# Design review: a minibinder for Clostridia ATP synthase subunit delta

The binder covered a helical surface of ATP synthase subunit delta from Clostridia, where aliphatic and aromatic side chains lay among several basic residues and a glutamate. All structures and binding effects described here came from computation, not from measurement.

Target sequence: MTAAEKEYGGALYALAAEEHCEDAVLEGLTLAADAFRETPGYLKLVQNPAVPREERLAMLDEAFGAGVHVYVLNFLKILCGKSALGMAAGCLQEYKALLYEARGILPVQAVSAVPLDEAQRRALCDSLAQKTGRTILLETAVDPSVLGGVKLRYEGLELDGTAAGRLAALRRALTQA

Starting binder, 63 residues: MEELIKEIKDELNLSDKQVKRLEKFVEEYGDGYKALISMIKIGGPEDVDLLLEAFEKEYKKKQ

This is the structural model for those sequences.
Amino acid sequence: MTAAEKEYGGALYALAAEEHCEDAVLEGLTLAADAFRETPGYLKLVQNPAVPREERLAMLDEAFGAGVHVYVLNFLKILCGKSALGMAAGCLQEYKALLYEARGILPVQAVSAVPLDEAQRRALCDSLAQKTGRTILLETAVDPSVLGGVKLRYEGLELDGTAAGRLAALRRALTQA
Amino acid sequence: MEELIKEIKDELNLSDKQVKRLEKFVEEYGDGYKALISMIKIGGPEDVDLLLEAFEKEYKKKQ
């Protein structure tokens, strides 16, 4: 994530927080970032300097005008004018980090060999919340190569031998329940 | 309000024409000027006319 992405994403978050529309802006920015990732040809077209600026902005209106908060639409138009729509994913990353910090949310990725059922998800969330004092936003994934229990990843923390040891103890405790 | 407009004029070197249009938006609609100023800070002077048009259209619909 670049300094520019932190600057623009942070500024959008500050606006959304002041205007009390953080969730609507998050939803729209997520939709836009996903659309650019899934449709690289569209991104190339709206960034193509051979297309007049007014037409490129109209393409954004057509694609997003009914589906995202107006602050997101205008933010995309700003980025488009700077040939910087490719920054949308990084801006989203910064926006989410600020929002989760403000709400006391800790996003956690849990990877297991088989899908966790609802009771297992709840138990994991409750255990992590108790240990961290934070609200847990649990994202789950399945990787059949995981040996026993659940592999945990915290956003902002990369697990190494020491960090893995602490998470392994938590994982062991959850598998004994 | 005049403090925010003066800050933006000085920071971004806005033209007198752009400042007058911004002042007209504030006078005519009243609401949303803080959001408009925030977006202008993100976009810089090259996006002022774009943002004024977008906000004018949005706030005209609310009337």

The starting design met this surface with its third and fourth helices. On helix 3, Ala35 rested against target Glu19 and Tyr71, Met39 against Leu15, Asn74 and Phe75, and Ile42 against Tyr8, Ala11, Phe75 and Ile78. The backbone of Gly43 hydrogen-bonded to target Lys82.

On helix 4, Glu46 formed a salt bridge with target Lys82, while Asp47 formed one with Arg53 and also touched Ile78. Leu50 lay against target Leu57 and Lys77, Leu51 against Asn74 and Ile78, and Phe55 against Tyr71. Each mutant was built on the current lead, initially this design, and compared with it.

## Helix 4, from Arg53 to Asn74

The Asp47Glu mutant showed a large loss of predicted affinity. The longer acid kept the salt bridge to target Arg53 but no longer touched Ile78, and binder Leu50 lost its contact with Leu57. In this setting, the extra methylene may have preserved the charge pair at the expense of the packing around it. The starting design remained the lead.

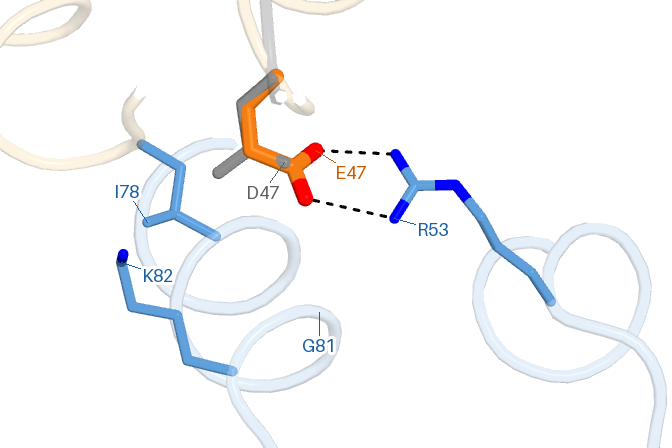
Asp47Glu beside target Arg53, Ile78 and Lys82, with the old side chain in gray, the new one in orange and the target's residues in blue. Only one of the repeated predictions is pictured each time, with dashes for its possible hydrogen bonds; some don't hold up in repeat predictions, and the text doesn't count them.

Under Val48Thr, the modelled interface became weaker, and the edit was dropped. Neither residue made steady contact with the target, so the contacts did not explain the result. A hydroxyl in place of a methyl may have disturbed the binder's own packing.

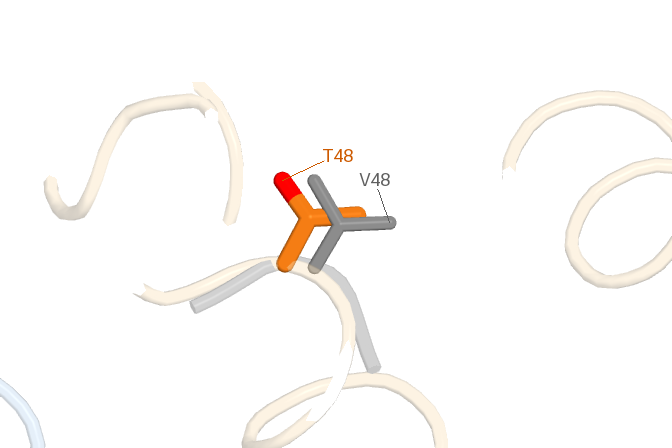
Val48Thr, with no target residue near enough to be drawn.

When the binder took on Glu46Asn/Asp47Gln/Glu58Lys, its predicted engagement was severely impaired. No reliable bound arrangement emerged, leaving no new contacts to inspect. The edits neutralized the acids that had paired with target Lys82 and Arg53, and reversed a charge that had only grazed Val70. Losing the acids beside a basic patch was a plausible cause, though none of the edits was tested alone.

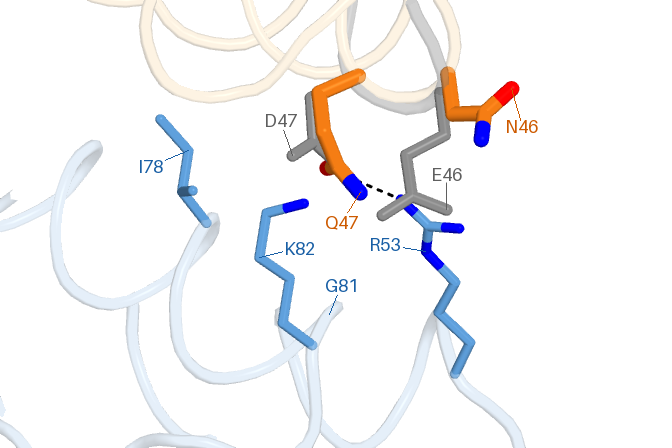
Glu46Asn and Asp47Gln, shown with target Arg53, Ile78 and Lys82.

Following Leu50Met/Ala54Asn, the binder was predicted to bind more strongly, and this mutant became the current lead. Met50 kept the contact with target Lys77 but gave up Leu57. Where Ala54 had scarcely reached target Asn74, Asn54 made a hydrogen bond to it. Amides can both donate and accept hydrogen bonds, which made asparagine a natural partner, but the gain could be credited only to the pair of edits.

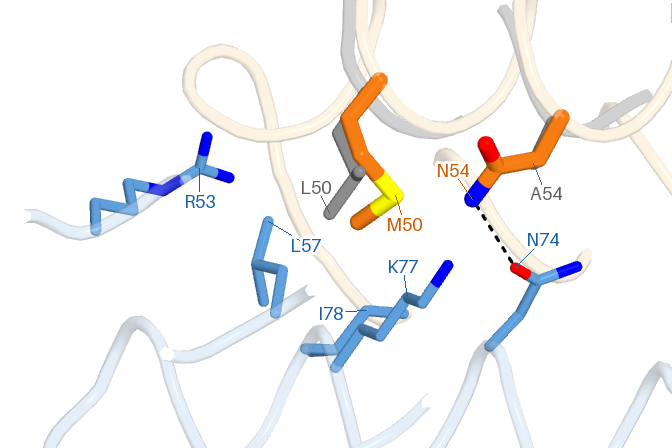
Leu50Met and Ala54Asn among target Leu57, Asn74, Lys77 and Ile78.

## The central patch and its borders

The predicted affinity of Leu51Ile/Phe55His came out far behind that of the current lead. Ile51 still touched target Ile78 but lost Asn74. His55 kept the contact with Tyr71, reached Val70 and hydrogen-bonded to Asn74, while binder Met39 picked up Tyr71 and Ile78. The added contacts did not make a better design. A β-branched side chain at 51 or a smaller, more polar ring at 55 may have fitted this patch less well.

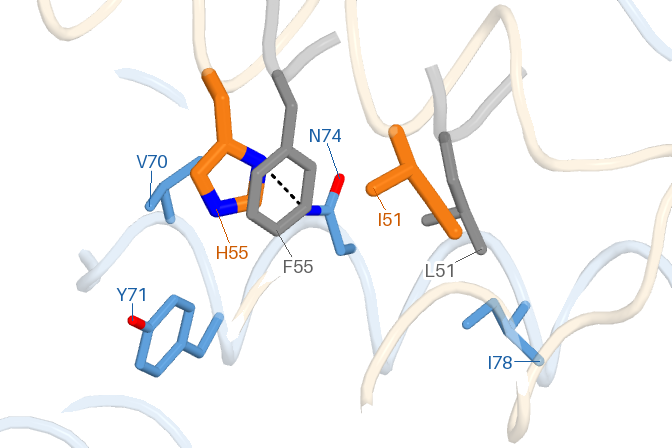
Leu51Ile and Phe55His with target Val70, Tyr71, Asn74 and Ile78.

Lys34Asp/Glu46Asp/Phe55Tyr brought a steep fall in predicted affinity, and the binder could not be placed with confidence. Lys34 had made no lasting contact with the target, Glu46 had paired with Lys82, and Phe55 had lain against Tyr71. The shorter acid might have fallen short of its partner, or the new hydroxyl might have lacked room. The charge reversal at 34 could not be excluded either.

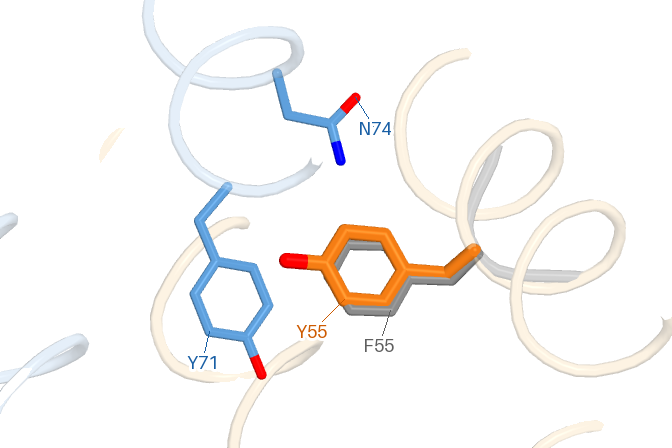
Phe55Tyr next to target Tyr71 and Asn74.

With Ile42Val/Asn54Pro, the computed interface became much weaker, and the binder shifted on the target. Val42 kept Tyr8 and gained a backbone hydrogen bond to Lys82, but lost Ala11, Phe75 and Ile78. Pro54 touched Val70 in place of the hydrogen bond to Asn74.

The shift reached further along the binder. Ala35 moved from target Glu19 and Tyr71 to Ala14 and Leu15, Met39 left Asn74, and Tyr29 hydrogen-bonded to Glu19. Either edit could have been responsible, since valine fills less hydrophobic space and proline tends to distort a helix.

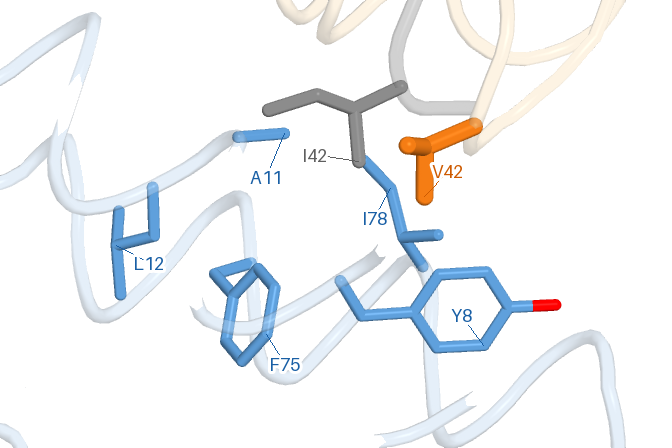
Ile42Val with target Tyr8, Ala11, Phe75 and Ile78.

Once the binder carried Gly43Met/Phe55Leu/Glu58Lys, its expected engagement was badly impaired, with no dependable model of the complex. Gly43 had brought its backbone close to target Lys82, an approach that a side chain could obstruct. The mutant also removed the ring facing Tyr71 and put a positive charge near Val70, so the cause remained open.

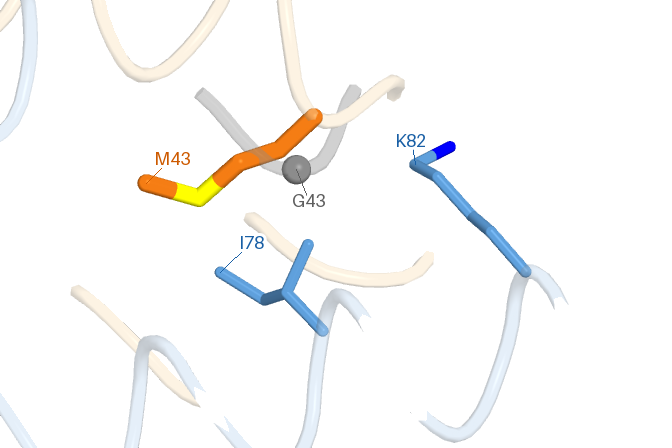
Gly43Met beside target Ile78 and Lys82.

After Met39Val/Gly43Trp, the binder was predicted to bind far more weakly and again had no trustworthy placement. The long, flexible Met39 had spanned target Leu15, Asn74 and Phe75, a reach that valine probably could not match. Tryptophan meanwhile put a very large side chain where the backbone had met Lys82. A cavity, crowding or both could have accounted for the loss.

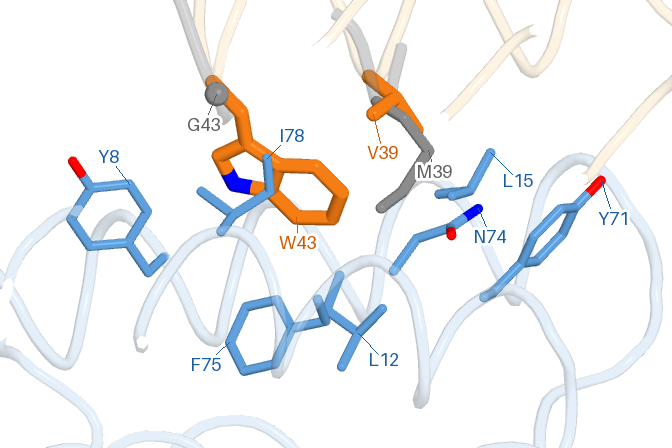
Met39Val and Gly43Trp with target Tyr8, Leu15, Asn74, Phe75 and Ile78.

Set against the current lead, Glu28Lys/Ala35Glu finished well behind in predicted affinity. Position 28 stayed clear of the target. Glu35 kept alanine's contacts with Glu19 and Tyr71, added Leu15 and hydrogen-bonded to Tyr71, but its carboxylate sat close to that of target Glu19. Repulsion between the acids was the likeliest explanation, although Glu28Lys may have contributed.

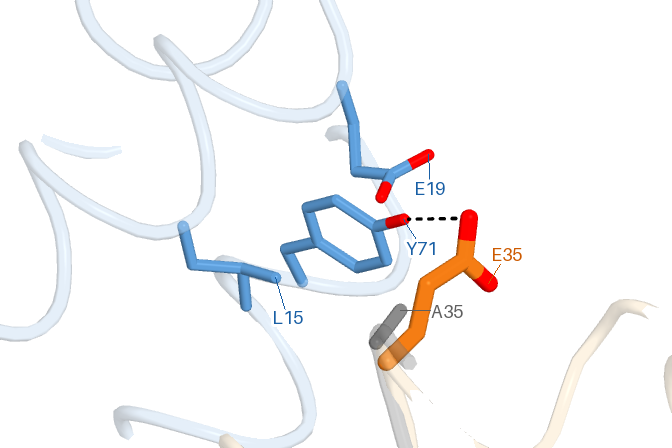
Ala35Glu facing target Leu15, Glu19 and Tyr71.

## Across the interface and its periphery

The Glu58Tyr mutant was about level with the lead in predicted affinity and was not adopted. Glutamate had only brushed target Val70, whereas tyrosine settled against it. An aromatic ring suits a nonpolar neighbor, but this contact at the margin apparently added little.

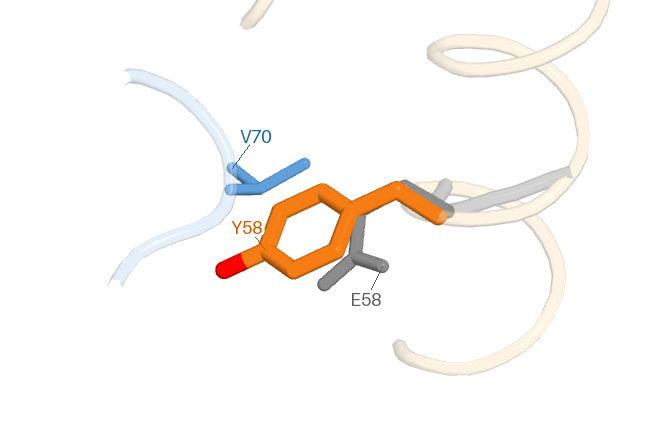
Glu58Tyr beside target Val70.

Under Met39Tyr/Glu58Ser, the predicted interface weakened greatly, and no convincing bound pose was found. A rigid ring may not have fitted the space that methionine had occupied among target Leu15, Asn74 and Phe75. Serine replaced a residue with only a marginal contact at Val70, which made position 39 the stronger suspect without proving it.

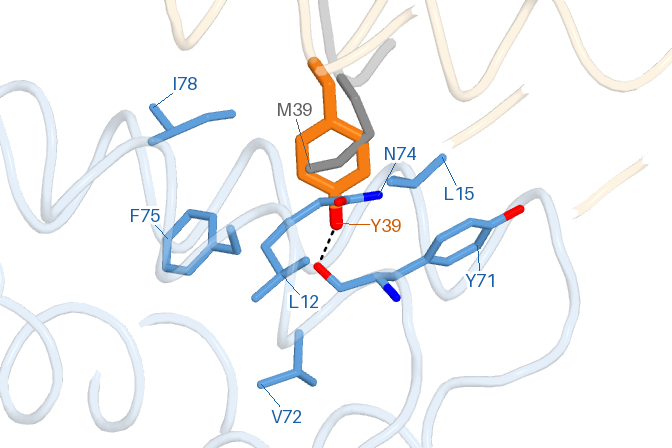
Met39Tyr among target Leu15, Tyr71, Asn74 and Phe75.

When the binder took on Asp47Glu/Leu52Ile/Glu58Tyr, its predicted engagement was enhanced, and this mutant became the current lead. Glu47 kept the salt bridge to target Arg53 and lost Ile78, as it had before. Tyr58 lay against Val70, and position 52 had no steady target contact with either side chain. Binder Glu46 lost its salt bridge to Lys82.

These contacts did not account for the gain. Asp47Glu alone had been very unfavorable in the starting design, and Glu58Tyr alone had been neutral. The presence of Met50 and Asn54 may have changed the cost of the longer acid, or Ile52 may have adjusted the helix. No single edit could be credited.

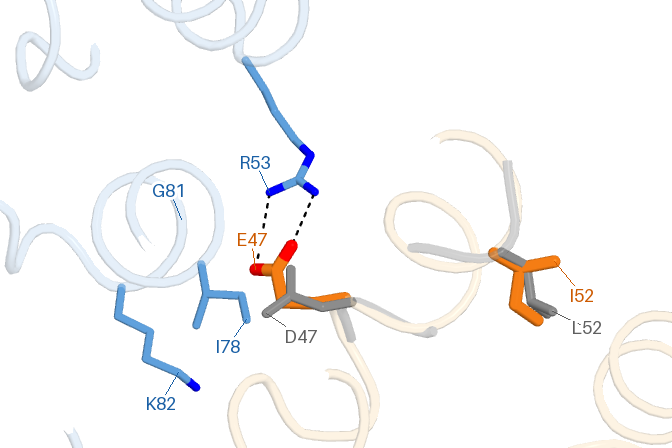
Asp47Glu and Leu52Ile, shown with target Arg53, Ile78 and Lys82.

Following Ala35Pro, the binder was predicted to bind about as strongly as before, so alanine stayed. Proline touched the same target residues, Glu19 and Tyr71. Being compact and uncharged, it presumably fitted beside the target's acid much as alanine did.

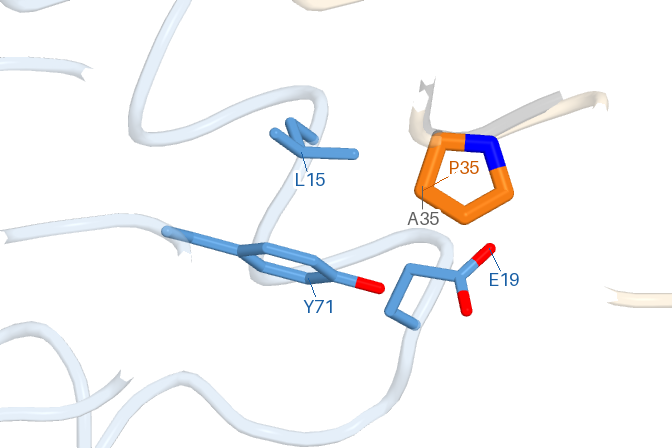
Ala35Pro facing target Leu15, Glu19 and Tyr71.

The computed affinity of Glu2Asp came out roughly even with that of the lead, and the edit was not retained. This loop position near the binder's N-terminus had no persistent contact with the target in either form. An exchange of acids there had little evident means of affecting the interface.

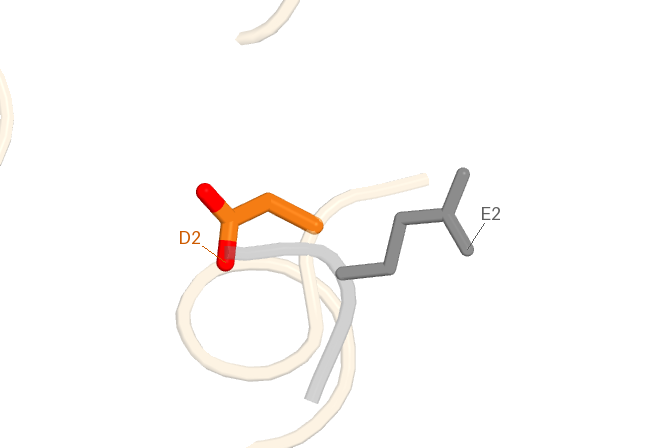
Glu2Asp, with no target residue within drawing range.

Gly43Leu/Leu51Arg/Tyr59Met produced a large predicted loss of affinity and left the binder's position uncertain. Leucine added bulk where Gly43 had approached target Lys82, and methionine replaced a tyrosine that had just grazed Tyr71. Arginine put a charge where Leu51 had nestled against Asn74 and Ile78, close to target Lys77. Crowding at 43 and burial of charge at 51 were both plausible causes.

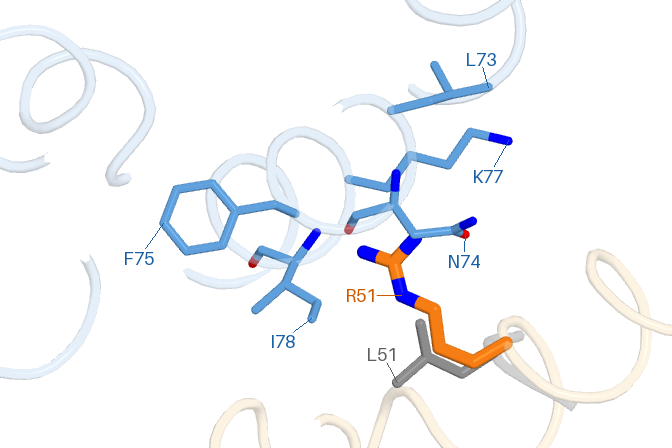
Leu51Arg laid onto the earlier design's pose, with target Asn74, Phe75, Lys77 and Ile78.

With Val26Lys, the modelled interface became stronger, and the mutant took over as lead. Position 26, on helix 2, made no steady target contact before or after, so the contacts offered no explanation. Lysine favors helices more than valine does, and an indirect effect on the binder's fold was possible.

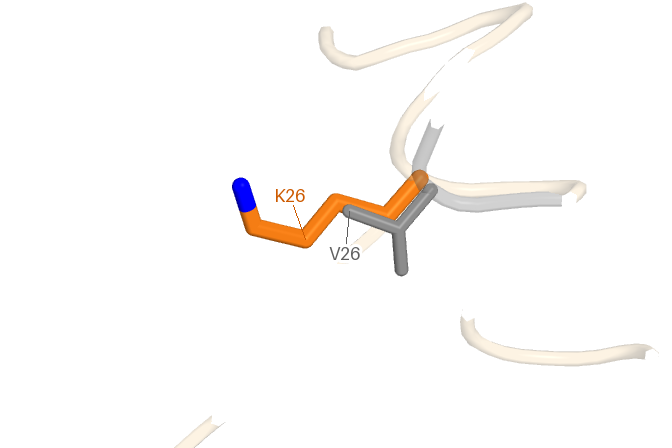
Val26Lys, with no target residue close enough to appear.

## The interface as a whole

The best design carried Val26Lys/Asp47Glu/Leu50Met/Leu52Ile/Ala54Asn/Glu58Tyr. Its predicted binding was far better than that of the starting design, and its interface was modelled with confidence.

Final binder: MEELIKEIKDELNLSDKQVKRLEKFKEEYGDGYKALISMIKIGGPEEVDMLIENFEKYYKKKQ

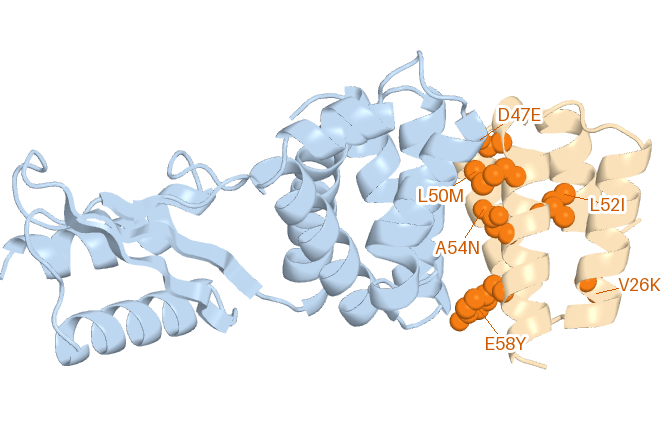
The whole final complex, with the target in pale blue, the binder in pale orange and the side chains that differ from the start as orange spheres.

The predictions favored keeping a hydrophobic center: flexible Met39 against target Leu15, Asn74 and Phe75; Ile42 against Tyr8, Ala11, Phe75 and Ile78; Leu51 against Asn74 and Ile78; and Phe55 against Tyr71 and Asn74. They also favored Gly43, with its backbone bonded to target Lys82. Every mutant that altered one of these positions fared much worse, though always with other edits present.

Around that center, the predictions favored a compact, uncharged residue at 35 beside target Glu19, and an acid at 47 for Arg53, with the suitable length apparently depending on the rest of the binder. Met50 against Lys77 and Asn54 bonded to Asn74 were favored as a pair. Tyr58 on Val70 was tolerated, and the salt bridge from Glu46 to Lys82 was not essential. Positions 26 and 48 mattered without steady target contact, so the binder's own fold also deserved attention.

With the same caution about combined edits, the predictions argued against an acid at 35, a short or rigid side chain at 39, a smaller one at 42, bulk at 43, a charge at 51, proline at 54, and neutralizing both acids that faced the target's basic edge.